Mutating an antibody Fv against a CheW-like protein

The target is a CheW-like domain-containing protein from Pseudomonadota: MIRLVLLKVDGQTYALHLEAVDRILRMVEVTPLPGAPDVVEGVVNIQGEVVPVVSIRRRLGLTHRAVGVSDSLVVARARTRRLAIIAESVLGVVERPADAVVSTSDIARGIQHIEGVLKTSDGLVLIHDLDRFFSPEEEQSLDLALERG

The starting Fv, with heavy (H:) and light (L:) chains each numbered sequentially: VH: EVQLQESGPSLVKPSQTLSLTCSVTGDSIDDDYWSWIRKFPGNKLEYMGYIFLPDMPIYHPSLKSRISITRDTSKNQYYLQLNSVTTEDTATYYCARPPTEYWGQGTSVTVSS VL: DIVLTQSPATLSVTPGDSVSLSCRASQSIYDLLHWYQQKSHESPRLLIKYASTLESGIPSRFSGSGSGTDFTLSINSVETEDFGMYFCQQSYDPLQTFGGGTKLEIK

Backbone model:
């Protein structure tokens, strides 16, 4: 069984592993981070920790949207760092047997952070593996940008 | 052994707020989702909502304007508040975590003048 | 909402009879369908998880089958303690739903 959190971002639904999500908070102001990778929208301060805000939609080559004041901030763990995703709403948790997920080897080989595809009531939803969200080059660029900021 | 137990009033007047407590023993409420479900006269079940992660509730759309599910991890308890009740809210209320065997014994709540 | 339709609404039987209870989903929910028994003044008791997996401590006369939209709970040789309400429940959506129930009563 795998457990997934379903998020709505700009009218579209995305999935993350439940164990990767730390908490869901009220939206706070995002501070731009010059020099960061394109998929990084900026940073937020969470209890004294500077946390990069990333765009699932930009990672997929989709349009960027403006932040709403009623949005939620989804704080998640990626392998070596915390990161945050802005969501219009959190739809809840679902559980699925592992064989209900269509693997990345069957979908697209060029999108490394997509673990698979899940069928939901709202259609097909991509499961994002945040541990593989950044390339090594993007990790380095982000680290340098955080040091200067 | 996980055990859930509801507590709260058995009689509530229309337009008031129904407040119930679920006490959980044998497991921590920090790491999972915890639900409220009610059974109406006529044996119909309604999944009212749940709370997961520290502070993220998910509610049935028909209740969203008047329901609140919260928790207190220091007491290992989670709570239901249902505002502006009517006689149609008369039911047996359960705390539970479907699809598991972990259900409270239920508490009967009547809404009447 | 995913609607679960249970039939029949009431089933009157004699102990020893074998019966089947139906649950139909308004869309495919794979095998994410669960069965509960609820006797008067008791909490629901989980019988079957994931359409066909018998829960620990549940008698083997209970079995579940189906996938997609059509699901069946079977009771082979009904015993007197089996009378009561039976509910199906889906966990496919973040907001889970219950069927309307089937009452199993003595003839």
């Amino acid at each position: 069984m795998i457990r997934l959190v379903l998020l709505k971002v700009d009218g579209q639904t995305y999935a993350l592993h439940l164990e990767a999500v730390d908490r869901i908070l009220r939206m706070v102001e995002v501070t731009p981070l010059p020099g960061a990778p394109d998929v990084v929208e900026g940073v937020v301060n969470i209890q004294g920790e500077v946390v990069p805000v990333v765009s699932i939609r930009r990672r997929l080559g989709l349009t960027h949207r403006a932040v709403g004041v009623s949005d939620s901030l989804v704080v998640a763990r990626a392998r070596t760092r915390r990161l945050a995703i802005i969501a219009e709403s959190v739809l809840g948790v679902v559980e699925r047997p592992a064989d209900a997920v269509v693997s990345t080897s069957d979908i697209a080989r060029g999108i490394q952070h997509i673990e698979g595809v899940l069928k939901t009531s709202d259609g097909l939803v991509l499961i994002h593996d945040l541990d593989r969200f950044f390339s090594p080059e993007e990790e380095q660029s982000l680290d340098l940008a955080l040091e200067r900021g | 052994e996980v055990q859930l137990q509801e507590s709260g009033p058995s009689l509530v007047k229309p337009s008031q707020t129904l407040s119930l407590t679920c006490s959980v023993t044998g497991d921590s409420i920090d790491d999972d989702y915890w639900s409220w479900i009610r059974k109406f006269p006529g044996n119909k079940l309604e999944y009212m909502g749940y709370i997961f992660l520290p502070d993220m509730p998910i509610y049935h759309p028909s209740l969203k304007s008047r329901i609140s599910i919260t928790r207190d991890t220091s007491k290992n308890q989670y709570y239901l508040q249902l505002n502006s009740v009517t006689t149609e809210d008369t039911a047996t209320y359960y705390c539970a975590r479907p699809p598991t065997e972990y259900w409270g014994q239920g508490t009967s709540v009547t809404v009447s003048s | 909402d995913i609607v679960l339709t249970q039939s029949p609404a009431t089933l009157s039987v004699t102990p020893g009879d074998s019966v089947s209870l139906s649950c139909r989903a308004s869309q495919s929910i794979y095998d994410l369908l669960h069965w509960y028994q609820q006797k008067s003044h008791e909490s629901p008791r989980l019988l079957i998880k994931y359409a066909s997996t018998l829960e620990s401590g549940i008698p083997s006369r209970f079995s579940g089958s189906g996938s997609g939209t059509d699901f069946t709970l079977s009771i082979n040789s009904v015993e007197t303690e089996d009378f009561g309400m039976y509910f199906c429940q889906q966990s496919y959506d973040p907001l889970q739903t219950f069927g309307g129930g089937t009452k199993l009563e003595i003839k």

Every structure and effect described here comes from computational prediction, not from measurement.

Q: In the first heavy-chain loop, H:Asp32 forms a salt bridge with target Arg3; in the second, H:Ile58 rests on target Gly92. Does H:Asp32→Gly + H:Ile58→Thr do anything to predicted binding?

A: Yes, it weakens it greatly, and no reliable complex emerges. Losing a charge pair or shrinking a hydrophobic contact could each be responsible. The starting Fv remains the working design.

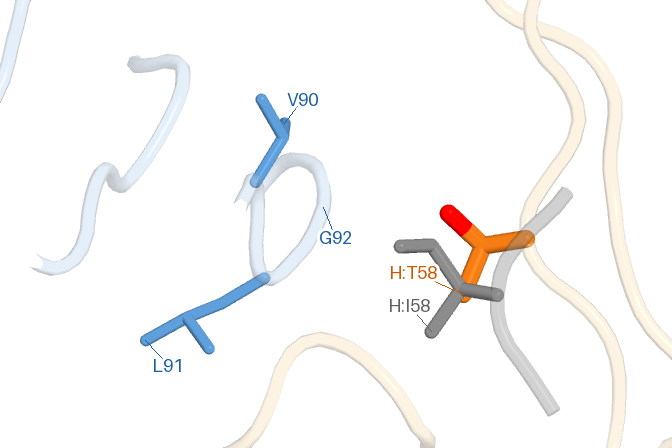
H:Ile58→Thr beside target Val90, Leu91 and Gly92, with the old side chain gray, the new one orange and the target blue. Throughout, dashed lines are the polar contacts of just the one model drawn; the description keeps to bonds found in a majority of the models.

Q: In the third light-chain loop, L:Ser91 grazes target Arg96, and L:Pro94 nestles against target Leu6, Leu91, Gly92 and Val94. Is L:Ser91→Tyr + L:Pro94→Leu a predicted help, a hindrance or neither?

A: A major hindrance. The mutant has no dependable placement on the target. Both side chains grow, so crowding is a plausible cause.

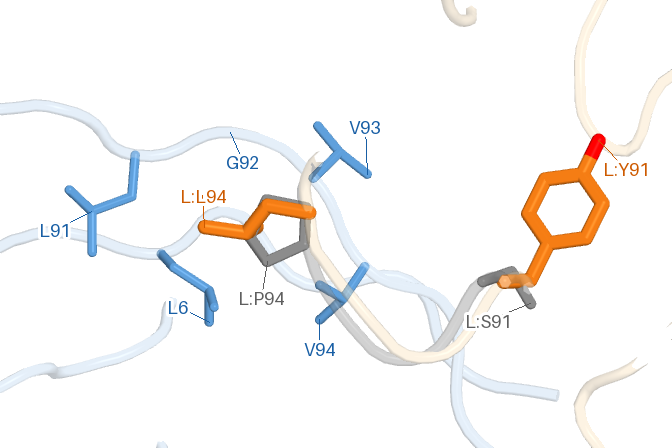
L:Pro94→Leu and L:Ser91→Tyr with target Leu6 and Leu91 through Val94.

Q: H:Tyr33 brushes target Arg3 and Glu95, while H:Phe52 lies against target Leu18, Gly92 and Val93. How does H:Tyr33→Lys + H:Phe52→Pro change modelled binding?

A: It erodes it badly, leaving no trustworthy structure. Proline probably cannot cover the hydrophobic patch as phenylalanine does, and lysine may bring an unwelcome charge near Arg3.

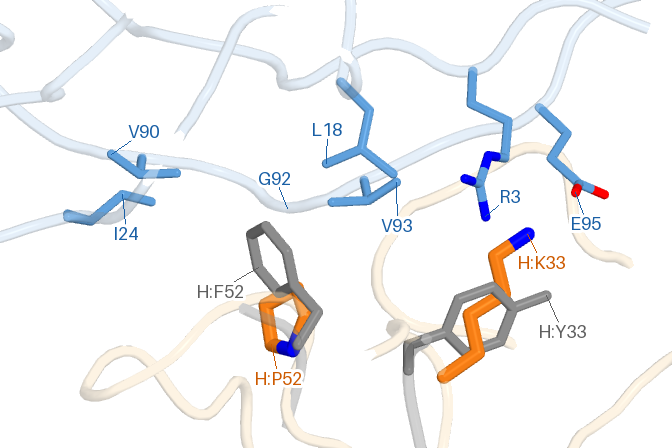
H:Phe52→Pro and H:Tyr33→Lys with target residues including Arg3, Leu18, Val93 and Glu95.

Q: H:Tyr50 hydrogen-bonds to the backbone of target Val93. L:Ser91 and L:Asp93 only skim target Arg96 and Val94, respectively. Could H:Tyr50→His + L:Ser91→Asn + L:Asp93→Glu boost binding?

A: No, predicted binding falls sharply, and the docking is too uncertain to read. Histidine may be too short to reach the Val93 backbone, though the light-chain mutations could also matter.

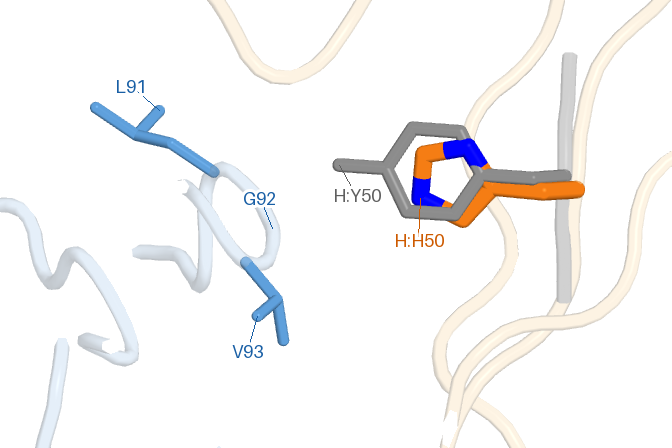
H:Tyr50→His near target Leu91, Gly92 and Val93.

Q: H:Met56, in the second heavy-chain loop, leans on target Ile24 and Val90. L:Leu32, in the first light-chain loop, leans on target Arg96. True or false: with H:Met56→Phe + L:Leu32→Ile, the Fv is predicted to bind less well than the working design.

A: False; it is predicted to bind better. Both new residues keep the same partners, so the contacts alone do not explain the gain. A rigid ring may suit Ile24 and Val90 better than flexible methionine does. This mutant becomes the working design.

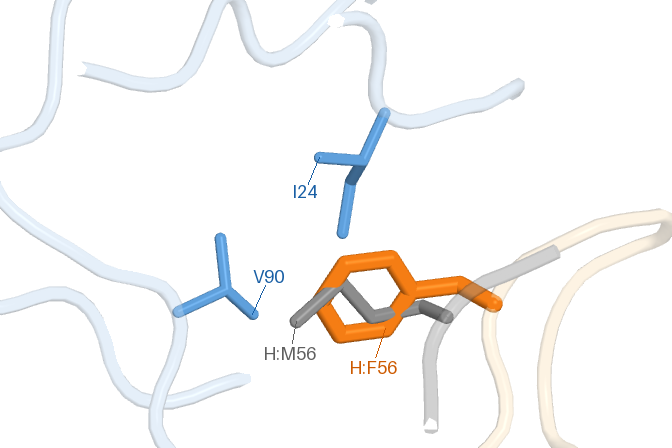
H:Met56→Phe against target Ile24 and Val90.

Q: H:Asp32 pairs with target Arg3, and H:Tyr50 bonds to the target's Val93 backbone. L:Tyr92 now hydrogen-bonds to target Ser121 and, through its own backbone, to Arg96. Does H:Asp32→Leu + H:Tyr50→Trp + L:Tyr92→Leu compromise recognition?

A: Yes, severely, in the prediction. H:Leu32 merely touches Arg3, H:Trp50 lies on Gly92 and Val93, and H:Ile58 loses Gly92. L:Leu92 keeps the backbone bond but only presses against Thr120 and Ser121. Nonpolar contact seems a poor substitute for the lost salt bridge and hydrogen bonds.

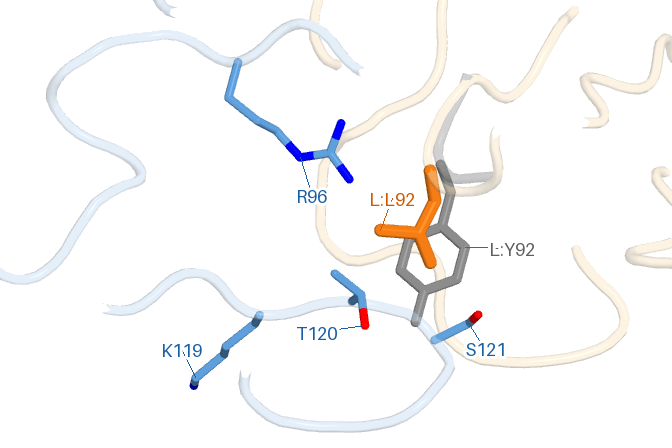
L:Tyr92→Leu with target Arg96, Lys119, Thr120 and Ser121.

Q: H:Phe52 covers target Val5, Leu18, Gly92 and Val93, and H:Phe56 covers Ile24 and Val90. At the base of the third heavy-chain loop, H:Arg97 forms a salt bridge with target Glu95. Does H:Phe52→Tyr + H:Phe56→Trp + H:Arg97→Tyr affect predicted binding at all?

A: Yes, it weakens it greatly. H:Trp56 keeps its partners, but H:Tyr52 loses Val5 and Gly92, H:Tyr97 only grazes Arg3 and Glu95, and H:Asp32 sits less snugly on Arg3. The missing salt bridge and an added hydroxyl in a hydrophobic patch are both plausible costs.

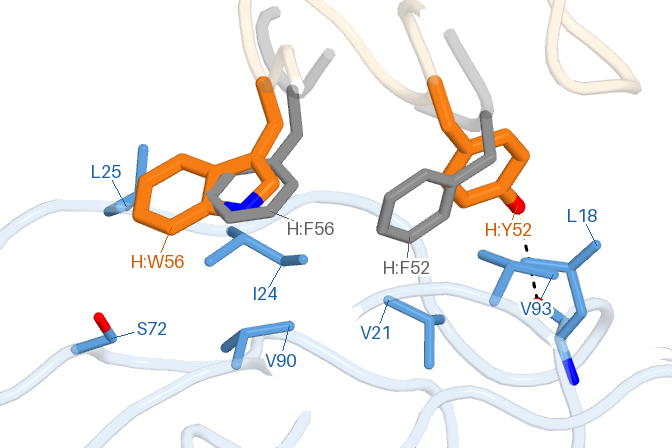
H:Phe52→Tyr and H:Phe56→Trp with target residues including Leu18, Ile24, Val90 and Val93.

Q: H:Asp32 holds target Arg3, L:Ile32 rests on target Arg96, and L:Tyr92 bonds to Arg96 and Ser121. What is the predicted verdict on H:Asp32→Gly + L:Ile32→Leu + L:Tyr92→Arg?

A: A large hindrance. H:Gly32 scarcely reaches Arg3 or Leu18. L:Leu32 still touches Arg96, and L:Arg92 keeps the backbone bond but loses the hydrogen bond to Ser121. H:Tyr33 gains contact with Glu95, which apparently cannot offset a lost salt bridge and a positive charge beside Arg96.

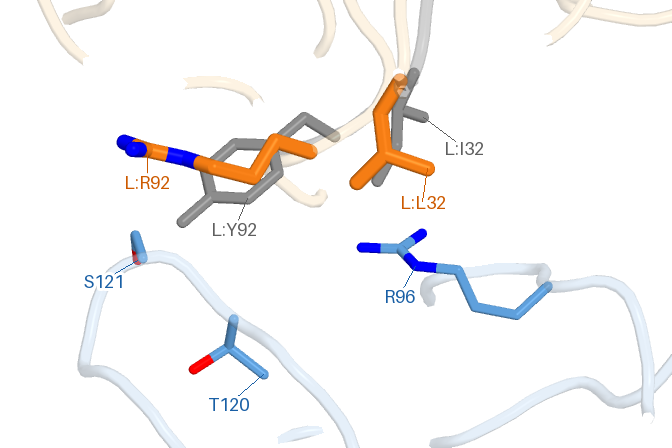
L:Tyr92→Arg and L:Ile32→Leu with target Arg96, Thr120 and Ser121.

Q: H:Asp32 pairs with target Arg3, H:Asp55 has no lasting target contact, and the L:Ser91 backbone now bonds to target Arg96. Briefly, what does H:Asp32→Arg + H:Asp55→Ser + L:Ser91→Lys do to computed binding?

A: It erodes it heavily. Neither H:Arg32 nor H:Ser55 holds the target, and L:Lys91 shifts its backbone bond to Glu95. New contacts form with Ile24, Glu95 and Pro97, but H:Phe52 leaves Leu18 and Gly92, and H:Arg97 loses its salt bridge. Repulsion between H:Arg32 and Arg3 may contribute to this rearrangement.

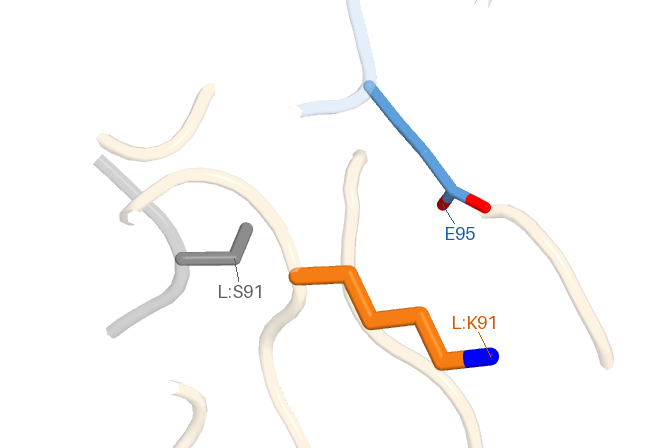
L:Ser91→Lys beside target Glu95.

Q: H:Tyr50 bonds to the target's Val93 backbone, H:Phe52 covers the hydrophobic patch alongside, and L:Tyr30 bonds to the backbone of target Thr120 and Ser121. Could H:Tyr50→Ile + H:Phe52→Tyr + L:Tyr30→Phe strengthen binding?

A: No, it is expected to reduce it greatly. H:Ile50 loses contact; H:Tyr52 takes over the Val93 bond but leaves Val5 and Leu18. L:Phe30 touches Lys119 through Ser121 without hydrogen bonding. The H:Arg97 salt bridge also goes, and contacts with Arg3 and Val21 loosen. The original hydroxyl positions seem to fit this surface better.

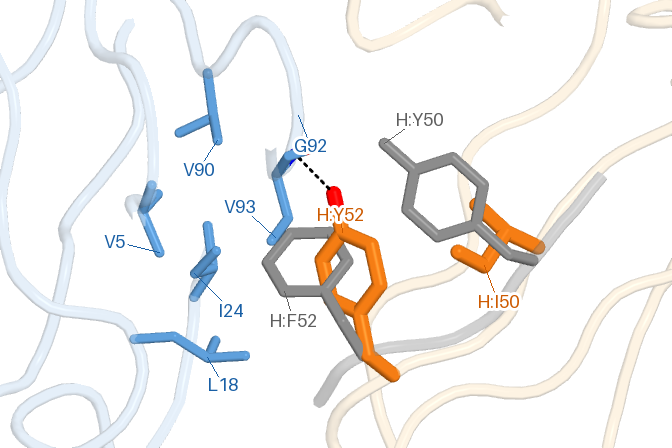
H:Phe52→Tyr and H:Tyr50→Ile with target residues including Val5, Leu18, Gly92 and Val93.

Q: H:Pro99, in the third heavy-chain loop, just reaches target Glu95. L:Ile32 rests on target Arg96, and L:Tyr92 bonds to Arg96 and Ser121. True or false: H:Pro99→Ser + L:Ile32→Asn + L:Tyr92→Glu lowers predicted binding.

A: False; predicted binding improves. H:Ser99 hydrogen-bonds to Glu95, and L:Asn32 stays against Arg96. L:Glu92 retains both bonds, adding a salt bridge with Arg96 and a bond to the Ser121 backbone. Polar partners probably suit this charged stretch, though no single mutation can claim the gain. All three enter the working design.

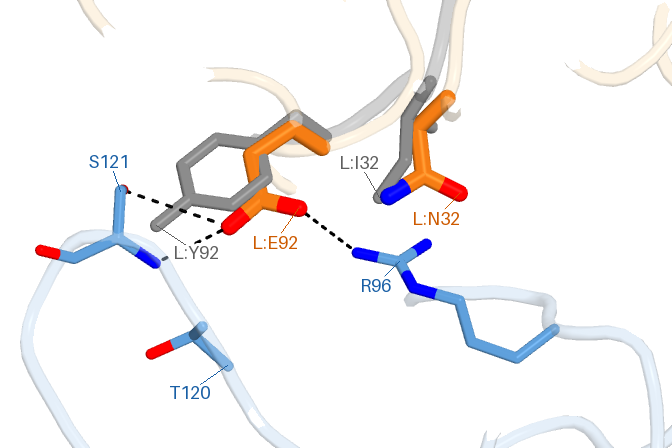
L:Tyr92→Glu and L:Ile32→Asn with target Arg96, Thr120 and Ser121.

Q: H:Tyr50 bonds to the target's Val93 backbone, L:Asn32 touches target Arg96, and L:Glu92 bridges Arg96 and Ser121. Does H:Tyr50→Ile + L:Asn32→Gln + L:Glu92→Asp impair modelled recognition?

A: Yes, it does. H:Ile50 hardly reaches Val93, L:Asp92 keeps the salt bridge and Ser121 bonds but drops the backbone bond to Arg96, and H:Asp55 loses a salt bridge it had formed with Arg23. New hydrogen bonds from L:Gln32 to Arg96 and H:Tyr33 to Glu95 apparently do not repay these losses. The working design stands.

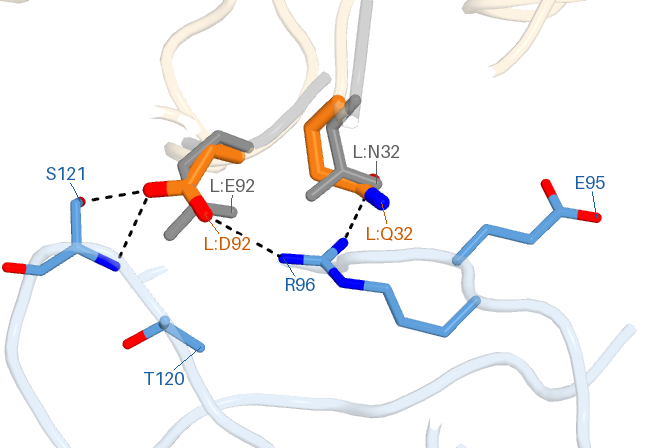
L:Glu92→Asp and L:Asn32→Gln with target Glu95, Arg96, Thr120 and Ser121.

Q: H:Pro54, in the second heavy-chain loop, skims target Asp22. The L:Ser91 backbone bonds to target Arg96, and L:Pro94 sits against Leu6, Leu91, Gly92 and Val94. Does H:Pro54→Gly + L:Ser91→Ile + L:Pro94→Val do anything to predicted binding?

A: Not really; it is about neutral. H:Gly54 makes no steady contact, L:Ile91 preserves the backbone bond, and L:Val94 keeps every partner except Val94. H:Tyr33 gains a bond to Glu95, but H:Asp32 nears that like charge, and links to Leu18, Arg23 and the Glu95 backbone disappear. Gains and losses may cancel, and the mutant is set aside.

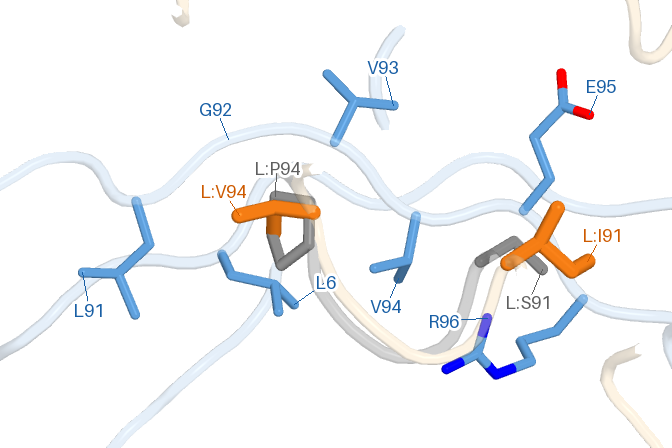
L:Pro94→Val and L:Ser91→Ile with target Leu6 and Leu91 through Arg96.

Q: In that heavy-chain loop, H:Leu53 lies against target Val21, Arg23 and Ile24, H:Pro54 skims Asp22, and H:Pro57 has no steady target contact. Is H:Leu53→Ala + H:Pro54→Gly + H:Pro57→Thr a predicted help, a hindrance or neither?

A: A help. H:Ala53 touches Ile24 and forms a backbone-to-backbone hydrogen bond with it. H:Gly54 brushes Asp22 and Arg23, H:Thr57 stays clear, and H:Ser99 settles against Glu95. Contacts from H:Phe52 to Leu18 and L:Pro94 to Leu6 are lost, as is the H:Asp55 salt bridge. A less bulky, more flexible loop may meet the target's strand more comfortably. These mutations are carried forward.

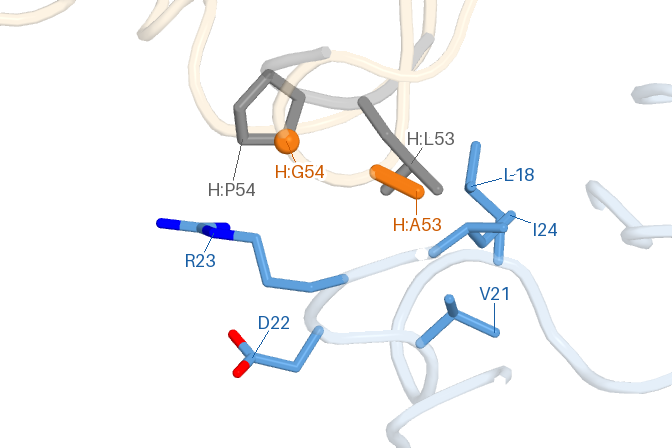
H:Leu53→Ala and H:Pro54→Gly with target Leu18 and Val21 through Ile24.

This working design is the best overall, predicted to bind far better than the start, with a confidently modelled interface. It carries H:Leu53→Ala + H:Pro54→Gly + H:Met56→Phe + H:Pro57→Thr + H:Pro99→Ser + L:Leu32→Asn + L:Tyr92→Glu.

Its sequence is: VH: EVQLQESGPSLVKPSQTLSLTCSVTGDSIDDDYWSWIRKFPGNKLEYMGYIFAGDFTIYHPSLKSRISITRDTSKNQYYLQLNSVTTEDTATYYCARPSTEYWGQGTSVTVSS VL: DIVLTQSPATLSVTPGDSVSLSCRASQSIYDNLHWYQQKSHESPRLLIKYASTLESGIPSRFSGSGSGTDFTLSINSVETEDFGMYFCQQSEDPLQTFGGGTKLEIK

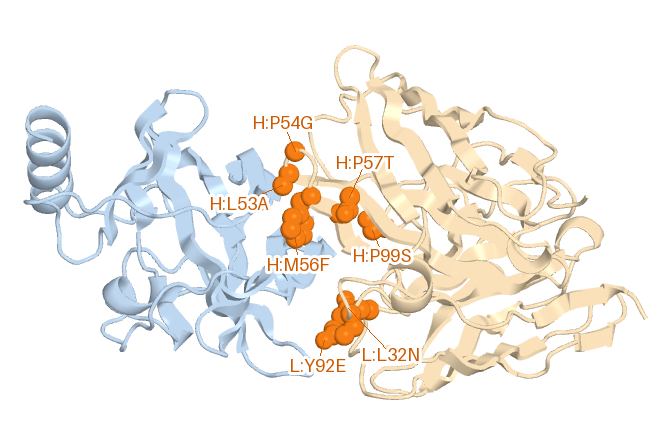
The final complex, with the target pale blue, the binder pale orange and side chains that differ from the start as orange spheres.

What does this target want? Because mutations came in groups, preferences at single positions are inferences. The predictions favor hydrophobic cover over target Val5, Ile24 and Val90 through Val94, supplied by H:Phe52, H:Phe56, H:Ile58 and a compact residue such as L:Pro94. They also favor hydrogen bonds to the target's backbone: H:Tyr50 to Val93, L:Tyr30 to Thr120, and a small, flexible loop around H:Ala53 to Ile24. Charged target residues call for complementary partners, with H:Asp32 facing Arg3, L:Glu92 facing Arg96 and Ser121, and a donor such as H:Ser99 facing Glu95.

The predictions argue against removing the acid at H:32, replacing H:Tyr50 or H:Phe52, and placing positive charge opposite Arg3 or Arg96. Every mutant that did any of these fared worse in the models.